# Antibody Fv variants against a Burkholderiales NlpC/P60 domain-containing protein

Target, an NlpC/P60 domain-containing protein from Burkholderiales: MSTAMREQIVAEAMSWLGTPYHHHGRVKGAGVDCAQILLAVYADALQIAPALDVGNYSTQWHLHRSEEVYLAWLAEAGAVQVEQPQPGDMAMWRFGRTFSHSGICVGEGEFVHAYVSLGVVRTRITEAPLEGREVQYWSILK

Starting antibody Fv: VH: QVQLVQSGAEVKKPGASVKVSCKAFGYTFTVNFIHWVRQAPGQGLEWVGWILIYSGYTNYAQKFQGRVTMTRDTSISTAYMELSRLRSDDTAVYYCARLDFRYFALAIWGQGTMVTVSS VL: DIQMTQSPSSVSASVGDRVTIACRASESDGSDLNWYQQRPGKAPQLLIYAASRLASGVPSRFSGSGSGTDFTLTINSLQPEDFATYYCQQDRYGRATFGGGTKLEIK

Backbone model:
């Protein structure tokens, strides 16, 4: 696995910055959600993950479900949990009962993610809205 | 070492187009963003847009939508910015700059290309 | 888009002086603020990134501070080569926005 692939993932993720938040959206510049941006980067653009049919999911997922469906999607795509992320790895944050918010590591402690009301933004893990939340890291580049 | 070398100065009439080139040396051209920033005489820096070299995807400042086109030719490690329907207030030095992912900042700048628009 | 306001627009100072330049963002950009130096007739050069971190080769007399909406650049003990124009810049949403610049002139 090369440093060049990780740099390509970071660049692709960064190109989504400023895209508005839209549930189930997957159109750069027009709309995306936290799950769809991962598919757009890893599956659509770079073809390092399979195209998964993730089905329907609610905007209020984290409030009503106790099943770790999102983590199951990552495992099905071939990702494995890691202790520390490198650029190009994924992060999953607990919002409510489940790990239901996701982002892409673009640097030490820095993540690109689609967040409600902010759209796609680069956020430090020590800053709102990510600060203090339980997090897992996942890599598809092993 | 790592550098960006731009095409030479241009003099244009109002209504014409200009295409400025930016050739990269000393790094892997395809992975990164090239930004374009202009500076009118005696004025501040104004962001024009960027291109992601790998995909060709672009993002332009609203002011330039419809008049600017950014492209690249990876076989010669060169990015381009073309501005059409030129006006006298497009007179400026046009810089290309490379984003550095370690800093999330424009760390390497070209020398600038003066574009003068006059009757 | 975030608007960046720099102050002052110009300042006169002598070699050896301490100068502080302010930059204010119209909305919070966390610590995603960069400073550039531009000498007359030259391209800008990166000076400070992430609000407070010095770029490679930048002398320690330069320092940056701030977060959220209010940021400062400080130059301790000005040298002749420091007489230049300084710009702040942010790109939290993928669009680079520059401040209007602060021209530092010799008194």
């Amino acid at each position: 696995m090369s440093t060049a692939m990780r740099e390509q993932i970071v660049a692709e993720a960064m190109s989504w910055l400023g895209t508005p938040y839209h549930h189930h959206g997957r159109v750069k510049g027009a709309g995306v959600d936290c799950a769809q941006i991962l598919l757009a980067v890893y599956a659509d653009a770079l073809q390092i993950a399979p195209a998964l049919d993730v089905g329907n999911y609610s905007t209020q997922w984290h409030l009503h479900r106790s099943e770790e469906v999102y983590l199951a999607w990552l495992a099905e795509a071939g990702a494995v949990q890691v202790e520390q992320p490198q650029p190009g790895d994924m992060a999953m944050w607990r919002f409510g009962r489940t790990f239901s918010h996701s982002g892409i590591c673009v640097g030490e402690g820095e993540f690109v993610h689609a967040y409600v009301s902010l759209g796609v933004v680069r956020t430090r893990i020590t800053e709102a809205p990510l600060e203090g939340r339980e997090v897992q890291y996942w890599s598809i580049l092993k | 070492q790592v550098q960006l070398v731009q095409s030479g100065a241009e003099v244009k009439k109002p209504g014409a187009s200009v295409k400025v080139s930016c050739k990269a040396f000393g790094y892997t051209f395809t992975v990164n963003f090239i930004h374009w920033v202009r500076q009118a005489p005696g004025q501040g820096l104004e962001w024009v847009g960027w291109i992601l070299i790998y995909s060709g995807y672009t993002n332009y400042a609203q002011k330039f939508q419809g008049r600017v086109t950014m492209t690249r030719d990876t076989s010669i490690s060169t990015a381009y910015m073309e501005l059409s329907r030129l006006r006298s207030d497009d007179t400026a030095v046009y810089y290309c700059a490379r984003l550095d992912f370690r800093y999330f900042a424009l760390a390497i700048w070209g020398q600038g290309t003066m574009v003068t628009v006059s009757s | 888009d975030i608007q960046m306001t720099q102050s002052p627009s110009s300042v006169s100072a002598s070699v050896g002086d301490r100068v502080t330049i302010a930059c204010r963002a119209s909305e919070s950009d966390g610590s995603d603020l960069n400073w550039y130096q531009q000498r007359p007739g030259k391209a800008p050069q990166l000076l400070i990134y992430a609000a407070s971190r010095l770029a490679s080769g930048v002398p320690s007399r330069f320092s940056g501070s701030g977060s959220g909406t209010d940021f400062t650049l400080t130059i301790n003990s000005l040298q002749p080569e420091d007489f230049a124009t300084y710009y702040c810049q942010q790109d939290r949403y993928g669009r680079a926005t520059f401040g209007g610049g602060t021209k530092l002139e010799i008194k």

Every structure and outcome here is a computed prediction, and none comes from measurement.

Variant 1. The substitutions are H:Y57->W and H:F101->V (H: and L: mark the binder's sequentially numbered heavy and light chains; target residues have no prefix). In the starting design, H:Y57 rests against K28, and H:F101 against the helical residues V10 and A11. The pair is predicted to weaken binding greatly, so the start remains the template, the best design so far on which each variant is built. H:W57 still meets K28 and L:Y93 gains a backbone hydrogen bond with G18, but H:V101 makes no lasting contact. Valine is probably too short to reach the helix, although neither substitution is tested alone.

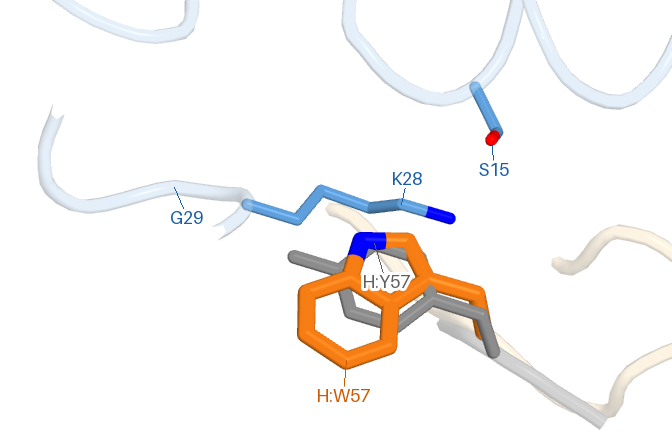
H:Y57->W near S15, K28 and G29, with the old side chain gray, the new one orange and target residues blue. Only one of the repeated predictions is pictured each time, with dashes for its possible hydrogen bonds; the text goes by what most predictions agree on, which may be fewer bonds.

Variant 2. L:R92->Y replaces a CDR-L3 arginine that lies against V121. Predicted affinity stands far below that of the template, which is kept. The model cannot place the variant reliably on the target, so contacts offer no explanation.

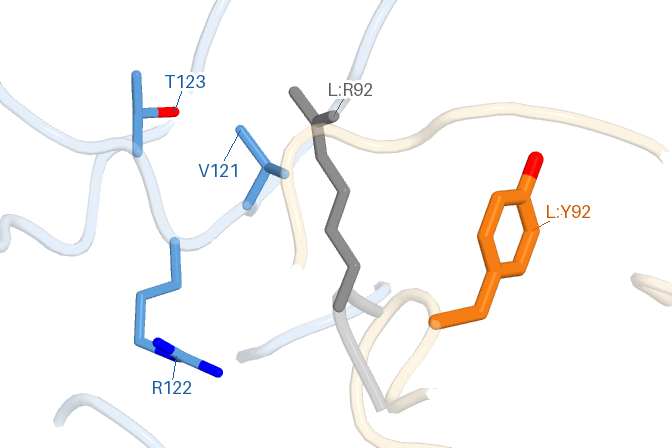
L:R92->Y laid onto the template's pose, with V121, R122 and T123.

Variant 3. H:I53->P in CDR-H2 and L:D29->V in CDR-L1 change residues that have no stable contact with the target. Modelled engagement intensifies, and this variant becomes the template. Neither new residue holds a contact either. Elsewhere, L:D32 is no longer close to the like-charged E110, L:D91 loses its salt bridge with R122, and L:R53 comes near R124. These mixed shifts do not explain the gain, which may come from a change in loop shape or charge.

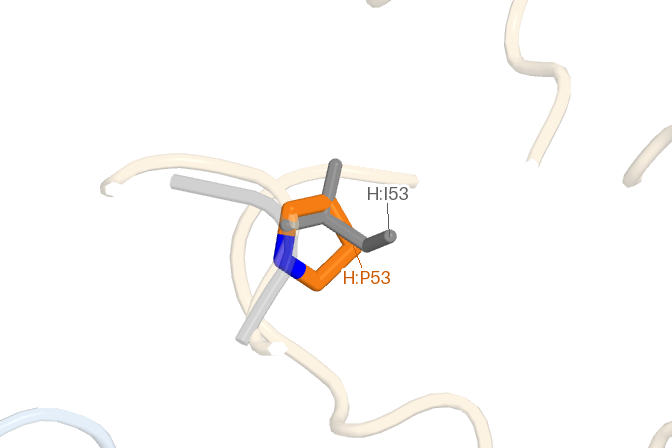
H:I53->P, with no target residue close enough to be drawn.

Variant 4. L:D32->N removes the charge from a CDR-L1 residue that forms a salt bridge with R122. Its expected effect is to improve binding, and it is carried forward. L:N32 hydrogen-bonds to the backbone of R122, while L:D91 regains its salt bridge with that arginine. The L:S31 backbone also bonds to E127, and H:F104 extends its packing to G107. Unlike aspartate, asparagine can donate a hydrogen bond, which plausibly suits this strand's backbone and leaves the R122 charge to L:D91.

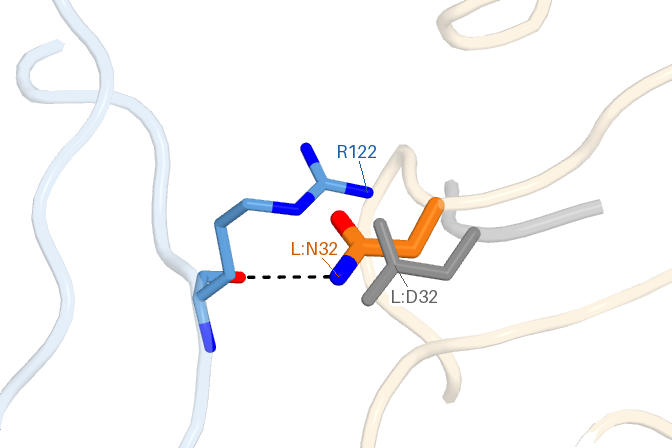
L:D32->N beside R122.

Variant 5. L:D91->L puts a hydrophobic side chain in place of the salt-bridge partner of R122. This CDR-L3 substitution is predicted to weaken binding severely, and the template stays. No dependable bound arrangement emerges. Leucine may leave R122 without a countercharge, but variant 3 improves while losing the same bridge, so the aspartate could also matter for the loop's structure.

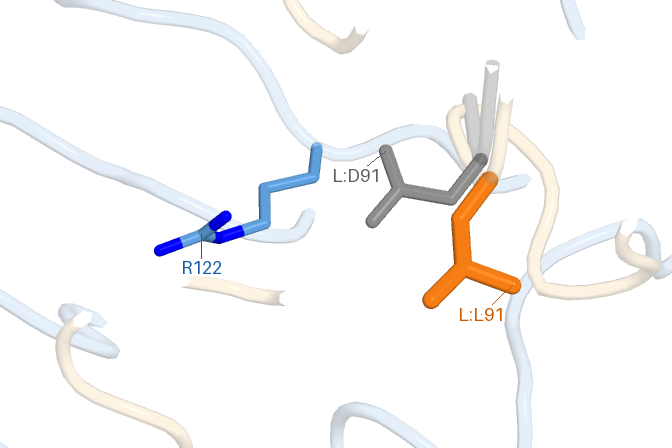
L:D91->L beside R122.

Variant 6. H:F101->Y adds a hydroxyl to the ring covering V10 and A11, and L:N32->Y replaces the amide bonded to the R122 backbone. Computed affinity falls below the template's, and neither is kept. H:Y101 only grazes V10 and A11. L:Y32 spreads over E110, R122, T123 and R124, hydrogen-bonding to E110 and to the backbone of T123 and R124. Other light-chain hydrogen bonds appear, but H:F104 loses G107 and E110, and L:R92 loses V121. The hydroxyl may suit the nonpolar helix patch poorly, or the bulky L:Y32 may displace its neighbours.

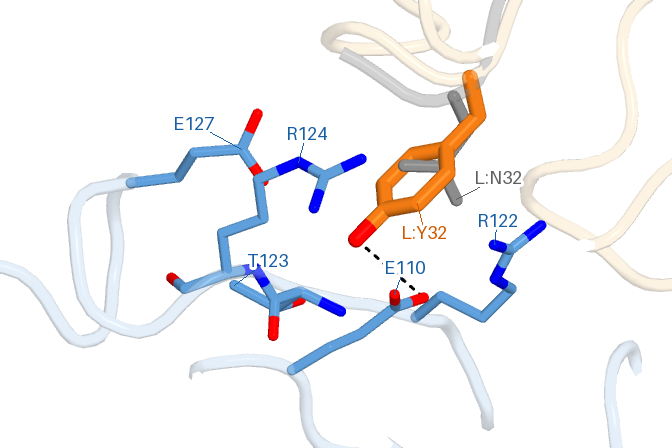
L:N32->Y with E110, R122, T123, R124 and E127.

Variant 7. L:S31->H enlarges a serine that hydrogen-bonds to E127 through its backbone and side chain. Predicted engagement persists about unchanged, and the template keeps serine. L:H31 bonds to E110 and E127 and leans on R124, while the L:A50 backbone bonds to R124 and L:R92 forms a salt bridge with E127. These polar contacts may only repay the cost of displacing water.

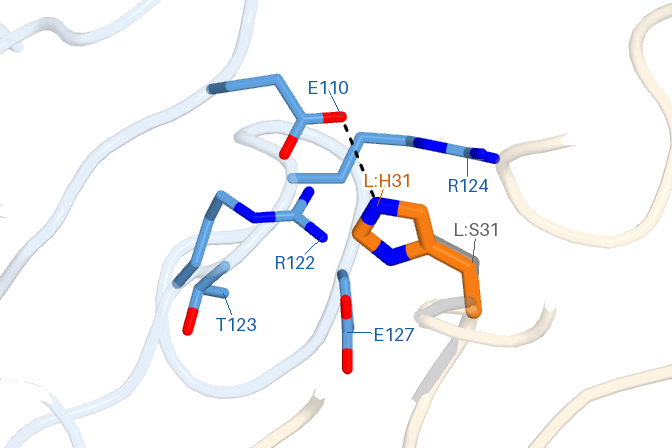
L:S31->H with E110, R122, T123, R124 and E127.

Variant 8. H:L99->V shortens a CDR-H3 residue that brushes M14, and L:N32->D returns the partner of the R122 backbone to aspartate. Their expected effect is to reduce binding, so both are dropped. H:V99 loses touch with the target, and L:D32 trades the backbone bond for a salt bridge with R122. H:V31 gains Q8, H:F101 exchanges A11 for E7, and H:F104 leaves G107 and E110. The loss agrees with the preference for asparagine in variant 4, though H:V99 may contribute.

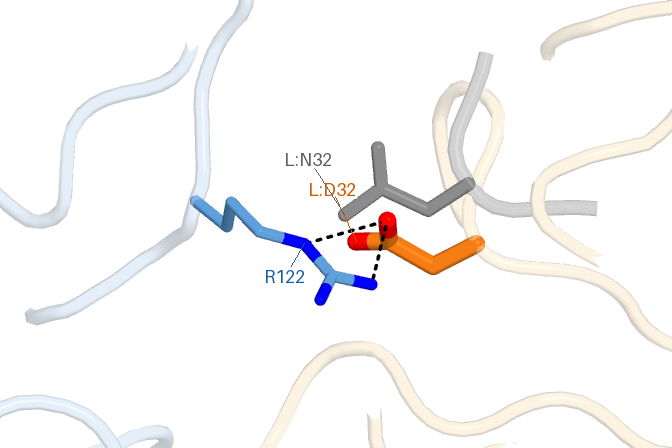
L:N32->D beside R122.

Variant 9. H:F104->H changes the CDR-H3 ring seated among M14, V106, G107, E110 and R122, and L:R92->Y changes the residue against V121. Together they are predicted to leave binding about as is, and the template stands. H:H104 keeps M14, V106 and R122 and hydrogen-bonds to the V106 backbone, perhaps making up for its narrower packing. L:Y92 still lies on V121. The heavy penalty of variant 2 thus seems to depend on context, either the changed template or the accompanying histidine.

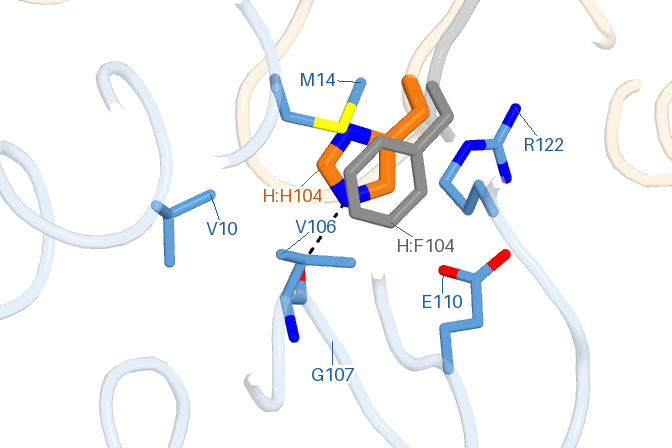
H:F104->H with V10, M14, V106, G107, E110 and R122.

Variant 10. H:W50->F shrinks a CDR-H2 ring that touches S15, and L:R53->G removes a CDR-L2 positive charge near R124. Modelled affinity stands roughly level with the template's, and neither is adopted. The new residues make no sustained contact, while H:Y57 picks up S15. That may compensate for the tryptophan, or lost packing and relieved repulsion may cancel.

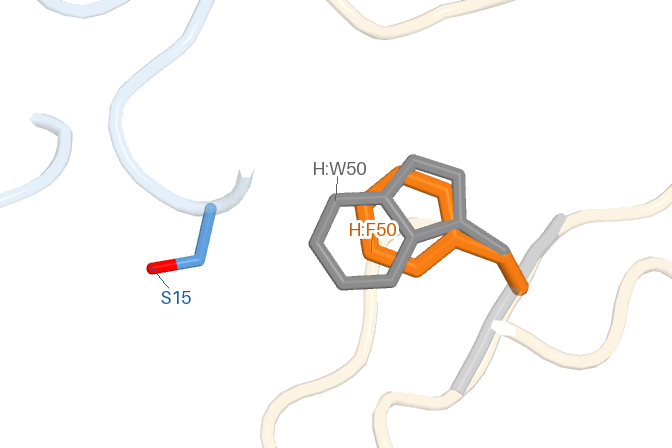
H:W50->F beside S15.

Variant 11. H:Y57->L replaces the ring against K28, and H:F104->G removes the side chain that spans M14, V106, G107, E110 and R122. Predicted engagement wanes, and the template is retained. H:L57 only skims S15 and K28, and H:G104 offers just a backbone hydrogen bond to R122. L:N32 gains a bond to E110, while H:W50 loses S15. The space vacated by H:F104 is a likely cause, but its share cannot be separated from that of H:L57.

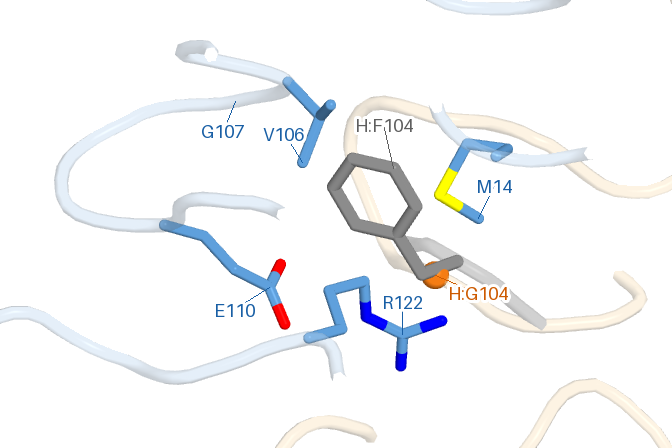
H:F104->G with M14, V106, G107, E110 and R122.

Variant 12. H:F104->Y adds a hydroxyl to that same ring, and L:R53->K swaps the positive side chain near R124 for another. The computed effect is to reduce binding, and neither goes forward. H:Y104 retains only M14 and R122, and L:K53 still faces a like charge. L:N32 touches R122 but loses its backbone bond, while L:R92 gains a salt bridge with E127. Since lysine changes little, a poor fit of the hydroxyl is the more plausible cause.

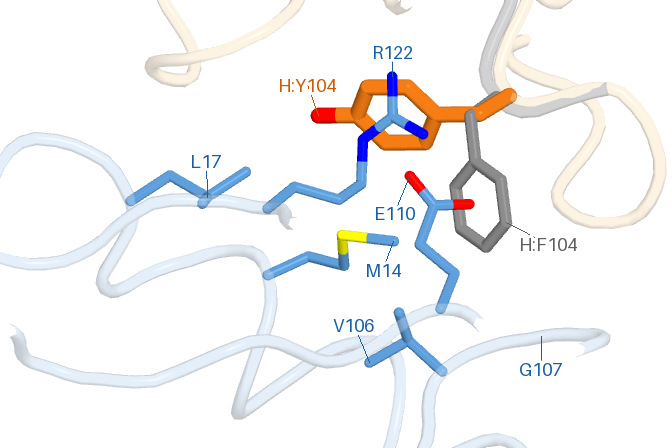
H:F104->Y with M14, L17, V106, G107, E110 and R122.

Variant 13. H:F33->R replaces a ring that lies across A11, M14 and S15. This CDR-H1 substitution is predicted to weaken binding sharply, so phenylalanine stays. H:R33 keeps only a glancing contact with M14. A flexible, charged side chain probably cannot cover this largely nonpolar helix face as a flat hydrophobic ring does.

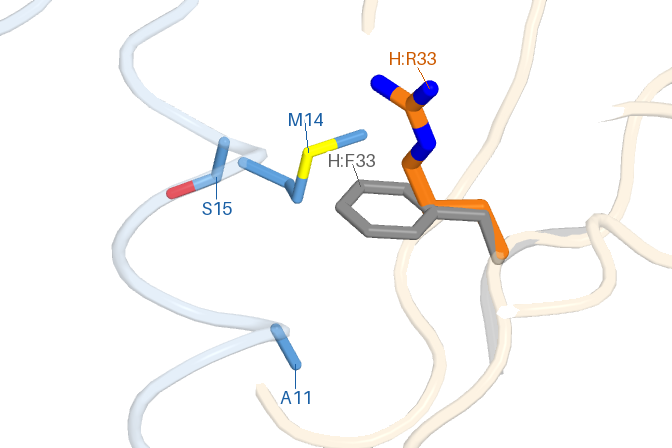
H:F33->R with A11, M14 and S15.

Variant 14. L:S31->Q lengthens the hydrogen-bond partner of E127, and L:R53->E reverses the charge next to R124. Expected affinity is about level with that of the template, which is unchanged. L:Q31 rests on R124 and E127 and hydrogen-bonds to R124. Salt bridges join L:E53 to R124 and L:R92 to E127. As in variant 7, added polar pairing here brings no clear benefit, possibly because water competes for it.

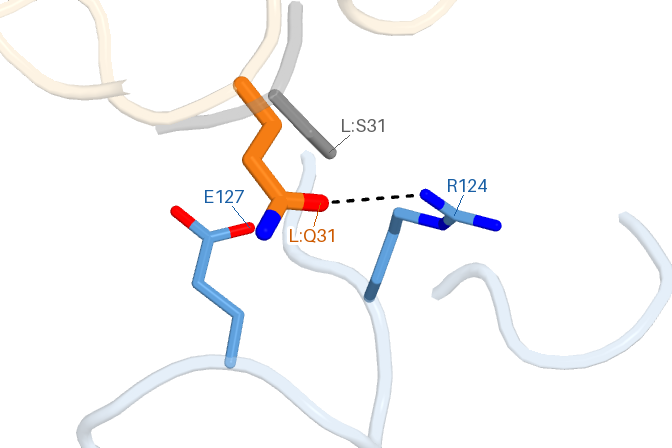
L:S31->Q with R124 and E127.

Variant 15. H:N32->Y enlarges a CDR-H1 residue with no persistent target contact, and H:Y57->Q replaces the ring against K28. Computed engagement intensifies, and both enter the template. H:Y32 lies against E7 and hydrogen-bonds to it, while H:Q57 bonds to K28 and the S15 backbone. H:V31 gains Q8, although H:W50 loses S15 and L:Y93 loses its backbone bond with G18. The tyrosine's reach and the glutamine's ability to donate and accept hydrogen bonds may secure both ends of this helical stretch, but neither can be credited alone.

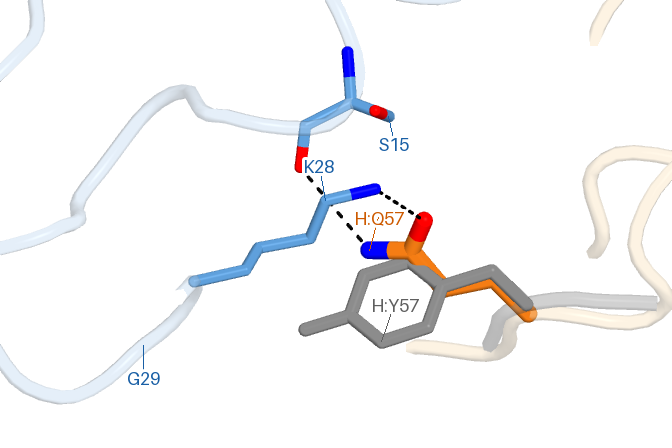
H:Y57->Q with S15, K28 and G29.

Variant 16. L:Y93->F removes the hydroxyl from a ring touching G18 and V121, and L:G94->Q adds a side chain where glycine lightly meets L17. The predicted effect is a large reduction in binding, and both are discarded. L:Q94 settles against L17 and H:W50 regains S15, but L:F93 holds no contact and H:Q57 loses its bond to the S15 backbone. The hydroxyl may help seat the ring, or CDR-L3 may need the backbone freedom of glycine.

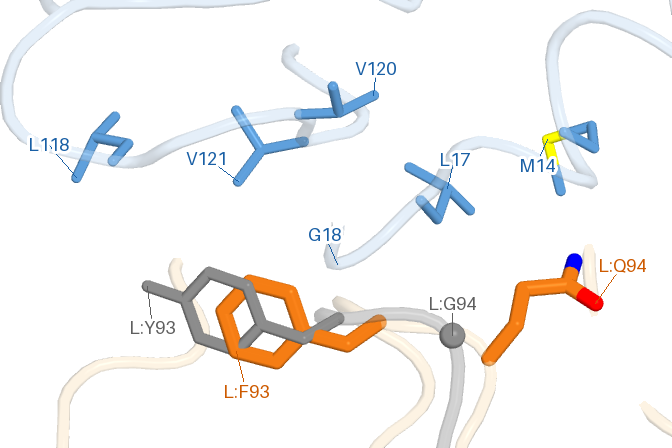
L:Y93->F and L:G94->Q with M14, L17, G18, L118, V120 and V121.

The best design overall is variant 15, which is predicted to bind far better than the start. It carries H:N32->Y, H:I53->P, H:Y57->Q, L:D29->V and L:D32->N.

Its sequence: VH: QVQLVQSGAEVKKPGASVKVSCKAFGYTFTVYFIHWVRQAPGQGLEWVGWILPYSGQTNYAQKFQGRVTMTRDTSISTAYMELSRLRSDDTAVYYCARLDFRYFALAIWGQGTMVTVSS VL: DIQMTQSPSSVSASVGDRVTIACRASESVGSNLNWYQQRPGKAPQLLIYAASRLASGVPSRFSGSGSGTDFTLTINSLQPEDFATYYCQQDRYGRATFGGGTKLEIK

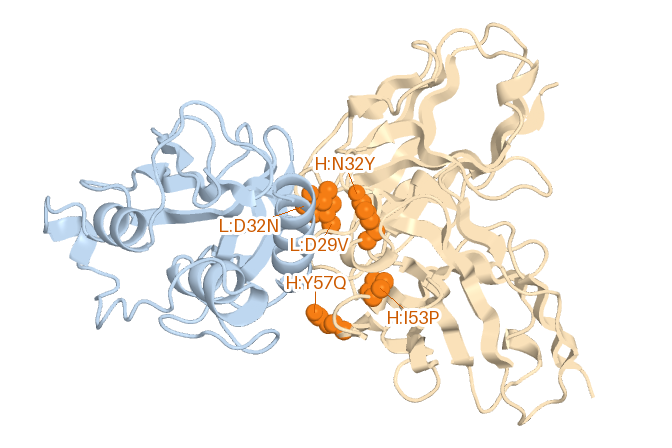
The whole final complex, with the target pale blue, the binder pale orange and side chains that differ from the start as orange spheres.

The predictions favor hydrophobic rings against the target's helix and neighbouring strands: H:F33 on A11, M14 and S15, H:F101 on V10 and A11, and H:F104 among M14, V106 and R122. Only H:F33 is tested alone, and arginine there is strongly disfavored. Valine or tyrosine at H:101 and glycine or tyrosine at H:104 occur in poorer pairs, whereas histidine at H:104 appears tolerated. Around these rings, the favored design has hydrogen-bonding side chains, H:Y32 at E7 and H:Q57 at S15 and K28, with H:P53 and L:V29 as a helpful pair outside the contact surface.

Along the V121 and R122 strand, the predictions favor a small neutral amide at L:32 over aspartate, and an acid at L:91 over leucine. L:Y93 and L:G94 are best kept together, and tyrosine in place of L:R92 is risky. L:31 and L:53 appear permissive, but extra polar contacts to R124 and E127 from these positions add little predicted affinity.